A Minibinder for the Sheet Face of a Nuclear Transport Factor 2 Family Protein

An exposed beta sheet poses an awkward chemical problem for a binder. Nonpolar side chains, which are favorable to bury, lie among charged and polar groups, which are costly to strip of water. The site considered here, on a bacterial nuclear transport factor 2 family protein, is such a mixture: its strands and adjoining loops present aromatic and aliphatic residues alongside glutamates, an arginine and small polar groups.

The target sequence is: MSQDNENIARRWIDAFNAHDLEKLLSLYDDNAVHFSPKLKLRHPETNGLISGKQSLRSWWQDAFDRLPTLQYNLTSLTSGPNSIFMEYTRVVSGEADMLVAEVLEIKDGLIVASRVYHG

The starting design, a helical minibinder of 71 residues, is: QLDAIIDALEDSGSSEIRVFVRFVRFASRYRPNYGREVFRFLKFLDPEDQRIVKRALRELFGDGEFVDDAQ

Predicted complex (target, then binder):
Amino acid sequence: MSQDNENIARRWIDAFNAHDLEKLLSLYDDNAVHFSPKLKLRHPETNGLISGKQSLRSWWQDAFDRLPTLQYNLTSLTSGPNSIFMEYTRVVSGEADMLVAEVLEIKDGLIVASRVYHG
Amino acid sequence: QLDAIIDALEDSGSSEIRVFVRFVRFASRYRPNYGREVFRFLKFLDPEDQRIVKRALRELFGDGEFVDDAQ
Repeated sequence: MSQDNENIARRWIDAFNAHDLEKLLSLYDDNAVHFSPKLKLRHPETNGLISGKQSLRSWWQDAFDRLPTLQYNLTSLTSGPNSIFMEYTRVVSGEADMLVAEVLEIKDGLIVASRVYHG
Repeated sequence: QLDAIIDALEDSGSSEIRVFVRFVRFASRYRPNYGREVFRFLKFLDPEDQRIVKRALRELFGDGEFVDDAQ
């Protein structure tokens, strides 16, 4: 099961970099929660926290629409039975690269919570 | 301080402690005001892993500083 969690992380990166919204969402529990500093910045009323696939869909659809060149270049992956820690570089044409860390909390093979930290 | 804790824990056999160590290393390097998130992650660990981390903290800082962390 821990190698299954590493596979979840690699599928996450692949789906995100393909801007394949439904493939990305398929990795998440229906009631998953997500925290992001960029979400906090763009939607301060959320305080950076959203829940549920409908909110996740809206958030990532907006990001892919606004940032067609957005890519995450994975630089480190650490997995355990209940969580995954990813480090990656966020790359967007015309913007400076950004170091990012993301924790994925896993239950029953699905992401139930994700939390983003900027470097 | 946190680097010493990280070094003491890196040879742990537990995969969840390794995830915790990676988070703490990132936080200590880039976000030193993430102490609340570090303590939140500590409580995510199962009880045996929490005990291992707390023991490492006591060995580095003495018993008095972490005796009441259960509060």

All structures and outcomes here come from computed predictions of the interface, not from measurements. Each round edits the parent sequence, meaning the best design so far, and edited positions always belong to the binder.

Round 1. The edit D11->R reverses a charge on helix 1, where the aspartate has no persistent contact with the target. Predicted binding by the variant resembles that of the parent sequence. The arginine finds no lasting partner either, probably because the position lies away from the interface. The parent keeps D11.

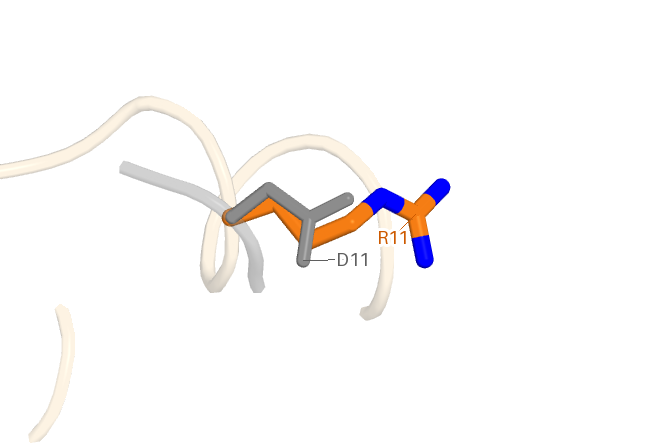
The D11->R edit is shown with the old side chain gray and the new one orange; target residues, blue in the close-ups, are too distant to appear here. These views use one predicted model apiece and draw its polar contacts as dashes; the text goes by what most predictions agree on, which may be fewer bonds.

Round 2. The edits E16->Y/F44->T alter helices 2 and 3. E16 rests against the target's G80, P81 and N82 loop, and hydrogen-bonds to the backbone of N82 and S83 as well as the S83 side chain. F44 touches target N82, S83 and E105. One would expect the variant to bind more weakly than the parent sequence. It cannot be placed reliably on the target, so its contacts are unknown. Losing either the carboxylate's hydrogen bonds or the phenyl ring's packing could be responsible, and both edits are dropped.

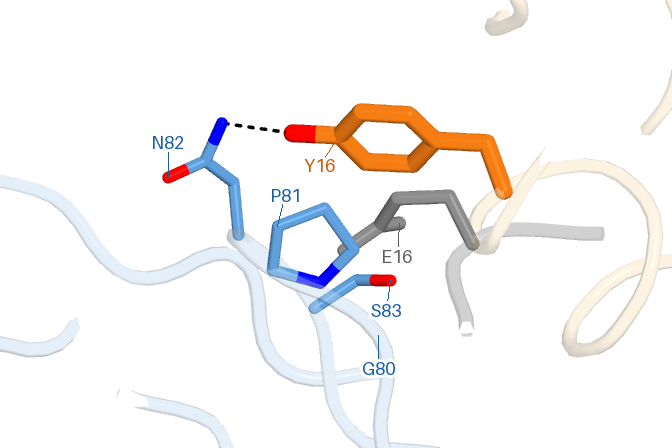
The E16->Y edit is shown with target G80, P81, N82 and S83.

Round 3. The edits F23->Y/Y30->V change aromatic residues on helix 2. F23 lies against target F85 and Y117, while Y30 meets target L99 and G119. Should the pair be adopted, the target is predicted to be held more weakly. No dependable binding geometry emerges. A hydroxyl at position 23 may be costly to bury among aromatic rings, although the valine could also contribute. The parent is unchanged.

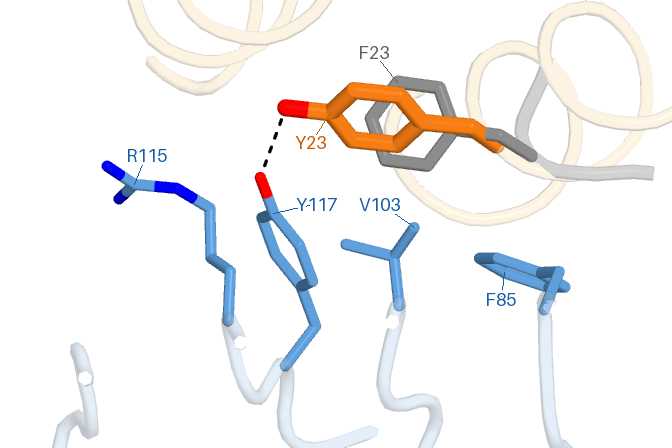
The F23->Y edit is shown with target F85, V103, R115 and Y117.

Round 4. The edit V19->A trims a helix 2 side chain that contacts target T78 and S79. Modeled binding under this edit is impaired, and the binder's placement becomes uncertain. In this parent, the valine's methyl groups probably supply useful packing against the target strand. The edit is not carried forward.

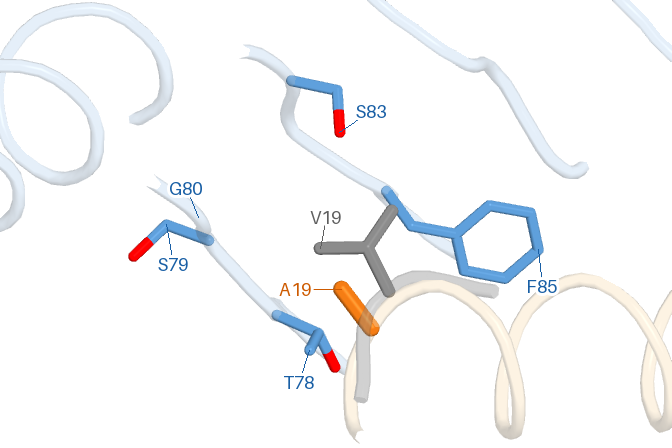
The V19->A variant is overlaid on the parent's pose beside target T78, S79, G80, S83 and F85.

Round 5. The edits R18->Q/Y30->I both fall on helix 2, where R18 only grazes target T78 and Y30 leans on target L99 and G119. At a glance, the pair seems binding-neutral in the prediction. Q18 still just brushes T78, and I30 keeps G119 but loses L99. Elsewhere, binder R29 and K43 form salt bridges with target E87 and E105, respectively, and binder R40 meets target R115. These gains may offset the lost packing, or position 30 may simply not need a ring. Neither edit is kept.

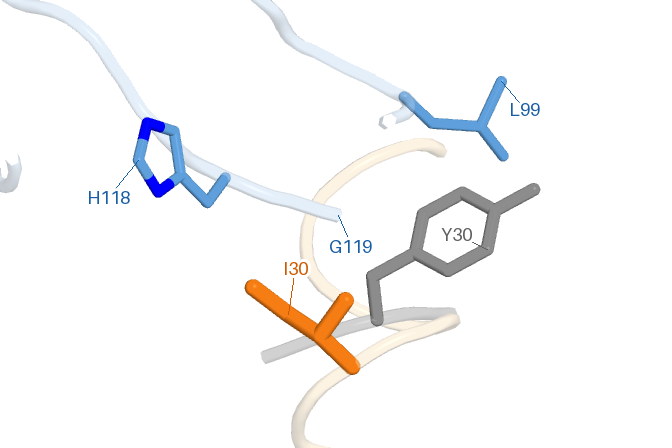
The Y30->I edit is shown with target L99, H118 and G119.

Round 6. The edits V19->Y/F26->M add one ring to helix 2 and remove another. V19 touches target T78 and S79, while F26 spreads across target F85, E87, V100, A101, Y117, H118 and G119. The modeling suggests that the pair loosens binding relative to the parent sequence. It yields no trustworthy arrangement of the complex. Tyrosine may crowd the strand, and flexible methionine may cover the broad patch less well than a flat ring, but this round cannot separate the effects. The parent stands.

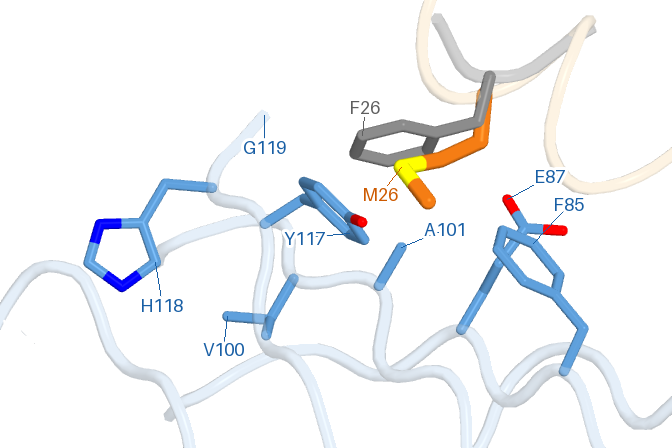
The F26->M edit is overlaid on the parent's pose among target F85, E87, V100, A101, Y117, H118 and G119.

Round 7. The edit E37->Y replaces a helix 3 glutamate that lies against target Y117. Predicted binding by the variant trails that of the parent sequence, and the tyrosine's contacts cannot be assigned with confidence. A bulky ring may fit poorly beside Y117, and the lost negative charge may have complemented nearby target R115. E37 stays.

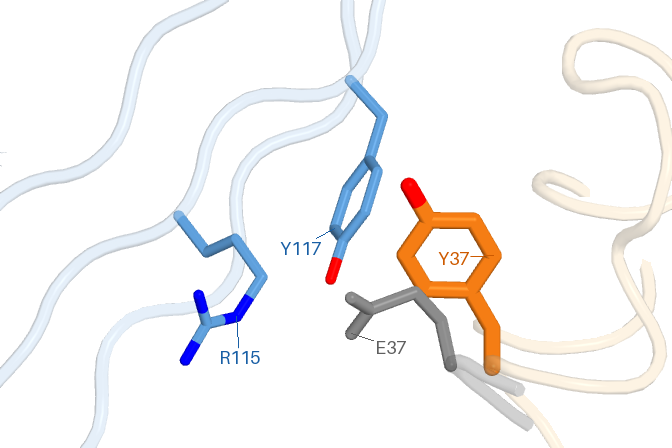
The E37->Y variant is overlaid on the parent's pose beside target R115 and Y117.

Round 8. The edit R31->A shortens a binder loop residue that hydrogen-bonds to the backbone of target H118. One would expect the variant to bind about as tightly as the parent sequence. Alanine makes no lasting target contact, which suggests that the hydrogen bond contributes little, as is common where water can serve the same role. The parent retains R31.

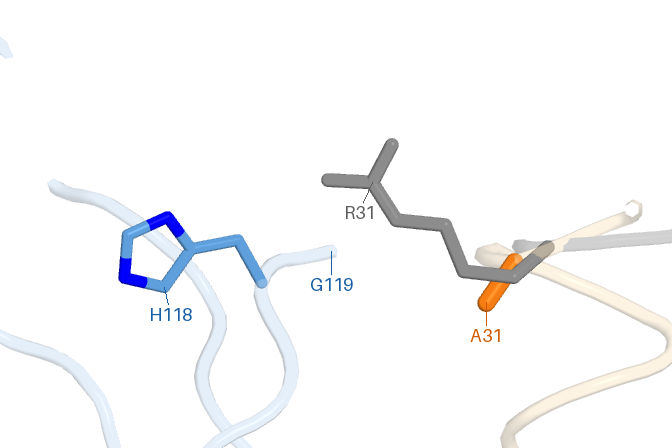
The R31->A edit is shown with target H118 and G119.

Round 9. The edits E16->L/F23->Y replace the glutamate that hydrogen-bonds to target N82 and S83 and the phenylalanine seated on target F85 and Y117. Should they be adopted, the computed hold on the target is weaker. The model settles on no clear pose. Leucine cannot make the glutamate's side-chain hydrogen bonds, and the tyrosine hydroxyl may again be unwelcome. Both variants containing Y23 fare worse, but each carries another edit, so the cause remains open. The pair is discarded.

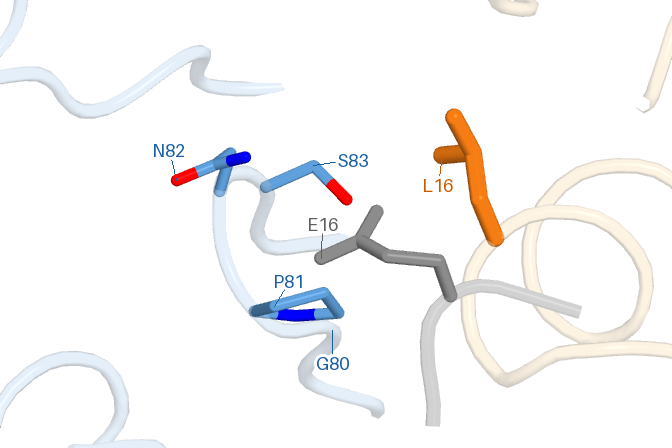
The E16->L edit is shown with target G80, P81, N82 and S83.

Round 10. The edit V19->Y, now on its own, enlarges the residue facing target T78 and S79. Predicted binding is impaired, with no well-defined complex to inspect. The likely reason is that helix 2 runs too close to the sheet here to admit a large ring. This edit could therefore account for round 6 without any harm from methionine. The parent is unchanged.

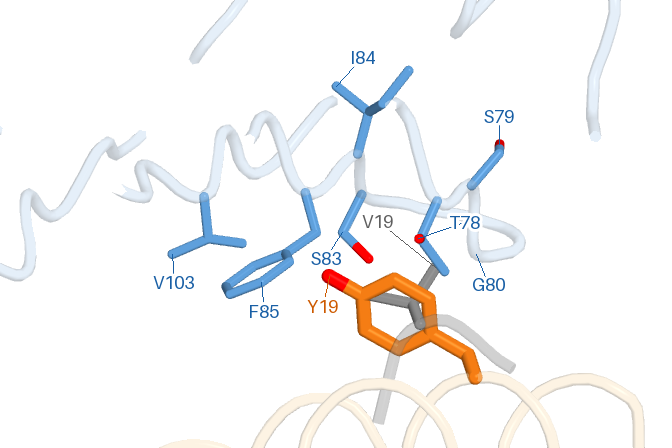
The V19->Y edit is shown with nearby target residues, including T78, S79, S83 and F85.

Round 11. The edit Y34->E puts an acid on helix 3 in place of a ring that contacts target Y117. On a quick reading of the prediction, it seems to hurt binding. The variant's position on the target is unresolved. Lost aromatic packing is a plausible cause, as is the cost of bringing a charge against a largely nonpolar ring. Y34 is retained.

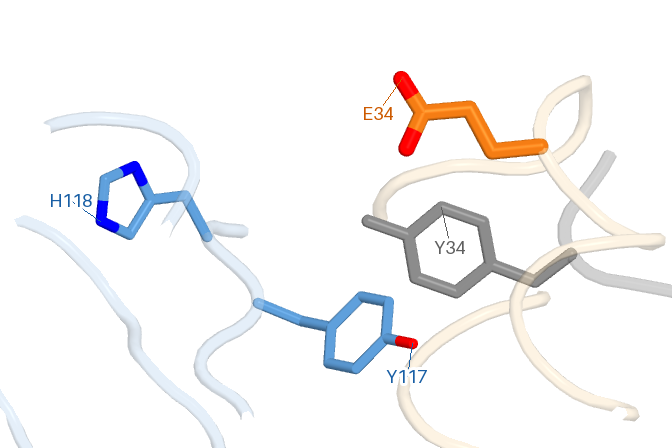
The Y34->E edit is shown with target Y117 and H118.

Round 12. The edits R22->A/R31->L replace two arginines. R22, on helix 2, touches target T78 and F85 and forms a salt bridge with target E87, while R31 hydrogen-bonds to the backbone of target H118. The modeled complex suggests that the pair greatly tightens binding relative to the parent sequence. A22 gives up the salt bridge yet still meets T78 and F85, and L31 settles against target Y117. Binder R40 also gains contact with target R115, and binder F41 with target F85. Alanine may let the helix seat more comfortably, while leucine may bury nonpolar surface. Round 8 suggests that merely removing R31 is not enough, but neither of the present edits is tested alone. The variant becomes the parent sequence.

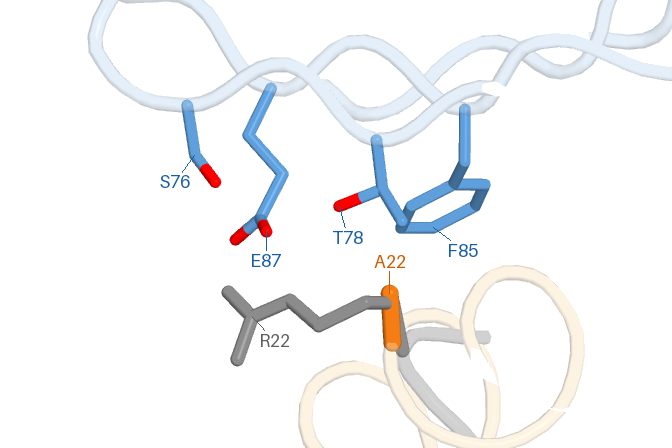
The R22->A edit is shown with target S76, T78, F85 and E87.

Round 13. The edit F44->I exchanges a helix 3 ring, which in the current parent touches only target E105, for a branched aliphatic group. Predicted binding by the variant surpasses that of the parent sequence. I44 keeps the E105 contact. Binder V19 now reaches target S83 and binder F23 reaches target V103, while binder F26 loses target V100 and binder F41 loses target F85. The local contact does not explain the gain, though the smaller residue may allow both helices to resettle. I44 is carried forward.

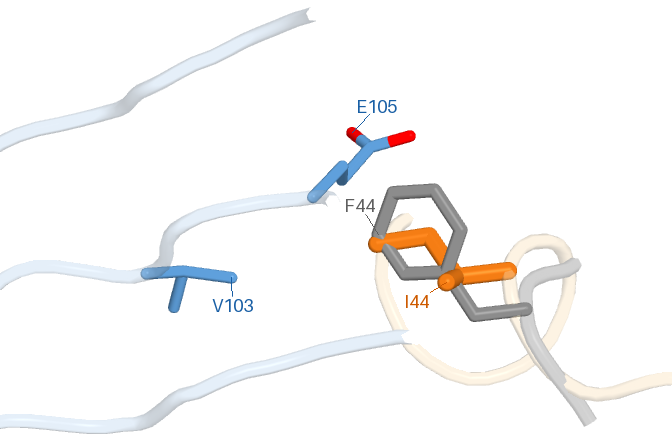
The F44->I edit is shown with target V103 and E105.

Round 14. The edits V19->A/F26->W redistribute bulk along helix 2. V19 currently contacts target T78, S79 and S83, and F26 covers target F85, E87, L99, A101 and G119. One would expect the variant to bind more tightly than the parent sequence. A19 retains T78 and S79, while W26 gives up L99, keeps the rest and adds target Y117 and H118. Binder F41 gains target S83, and binder I44 gains target N82. The larger indole plausibly covers its patch more fully. Since V19->A alone is unfavorable in round 4, either tryptophan outweighs its cost or alanine suits the remodeled interface. Both edits enter the parent sequence.

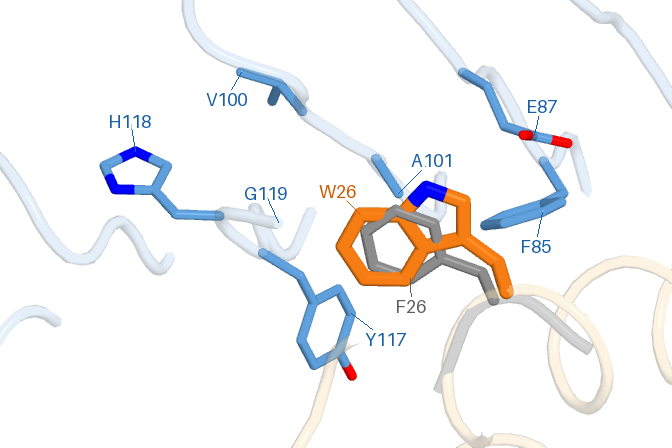
The F26->W edit is shown with target F85, E87, V100, A101, Y117, H118 and G119.

Round 15. The edit I17->V shortens a helix 2 residue that has no sustained contact with the target. Should it be adopted, the target is predicted to be held about equally tightly. Valine also stays out of the interface, and so conservative a change probably disturbs the fold little. The parent keeps I17.

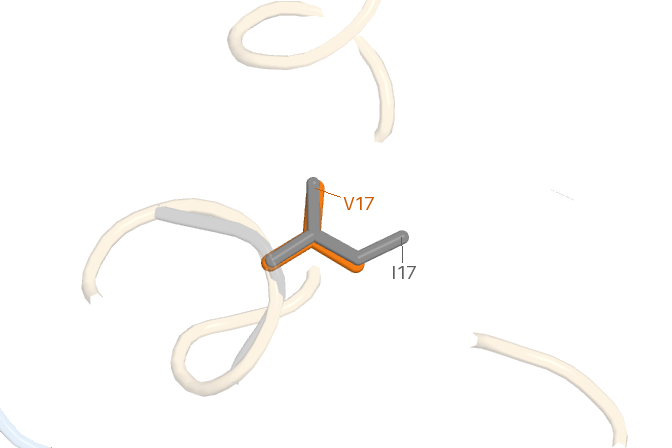
The I17->V edit is shown with no target residue near enough to draw.

Round 16. The edits L31->P/E37->Y change residues that both lie against target Y117, to which E37 now also hydrogen-bonds. Computed binding under this pair is severely impaired, and no reliable pose is found. Tyrosine at position 37 is already unfavorable in round 7, and here it also removes the carboxylate that accepts the hydrogen bond. Proline may add to the loss by bending the loop or giving up leucine's packing, though its share is unknown. Neither edit is kept.

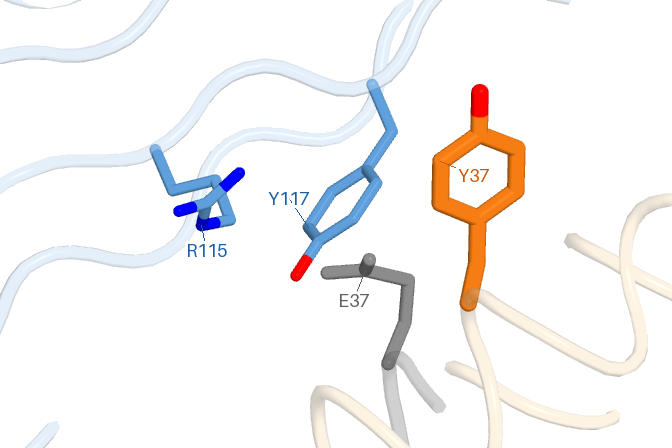
The E37->Y edit is shown with target R115 and Y117.

The best design overall carries V19->A/R22->A/F26->W/R31->L/F44->I. Its interface is modeled with confidence, and its predicted binding is far better than that of the starting design.

Its sequence is: QLDAIIDALEDSGSSEIRAFVAFVRWASRYLPNYGREVFRFLKILDPEDQRIVKRALRELFGDGEFVDDAQ

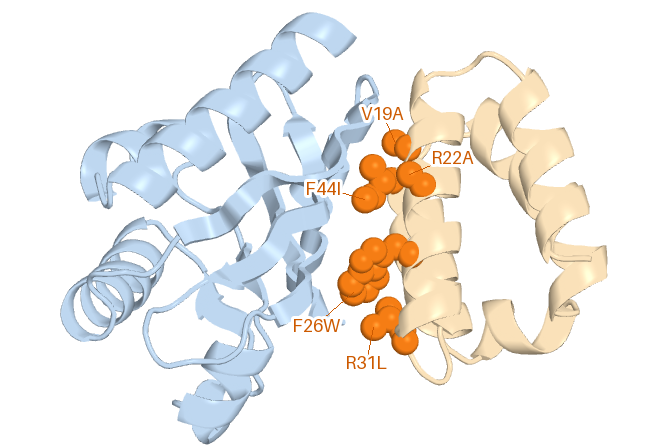
The whole final complex is shown with the target pale blue, the binder pale orange and the side chains that differ from the start as orange spheres.

For this target, the predictions favor an aromatic center on helix 2. Binder F23 lies over target F85, V103 and Y117, and binder W26 spans the patch from target F85 and A101 to H118 and G119. Small residues at binder positions 19 and 22 suit the surface near target T78, although each alanine is favored only in company with another edit, and A19 is unfavorable in the starting design. Aliphatic side chains serve at the margins, with binder L31 against target Y117 and binder I44 beside target N82 and E105. Binder F41 adds packing against target S83 and V103, and position 30 appears to accept either tyrosine or isoleucine.

Among polar residues, the predictions favor keeping binder E37 beside target Y117 and, on less direct evidence, binder E16 hydrogen-bonded to target N82 and S83. The salt bridge and hydrogen bond made by binder R22 and R31 appear dispensable. The predictions argue against tyrosine at binder positions 19 and 37 and glutamate at 34, while tyrosine at 23 and proline at 31, seen only in unfavorable pairs, call for caution.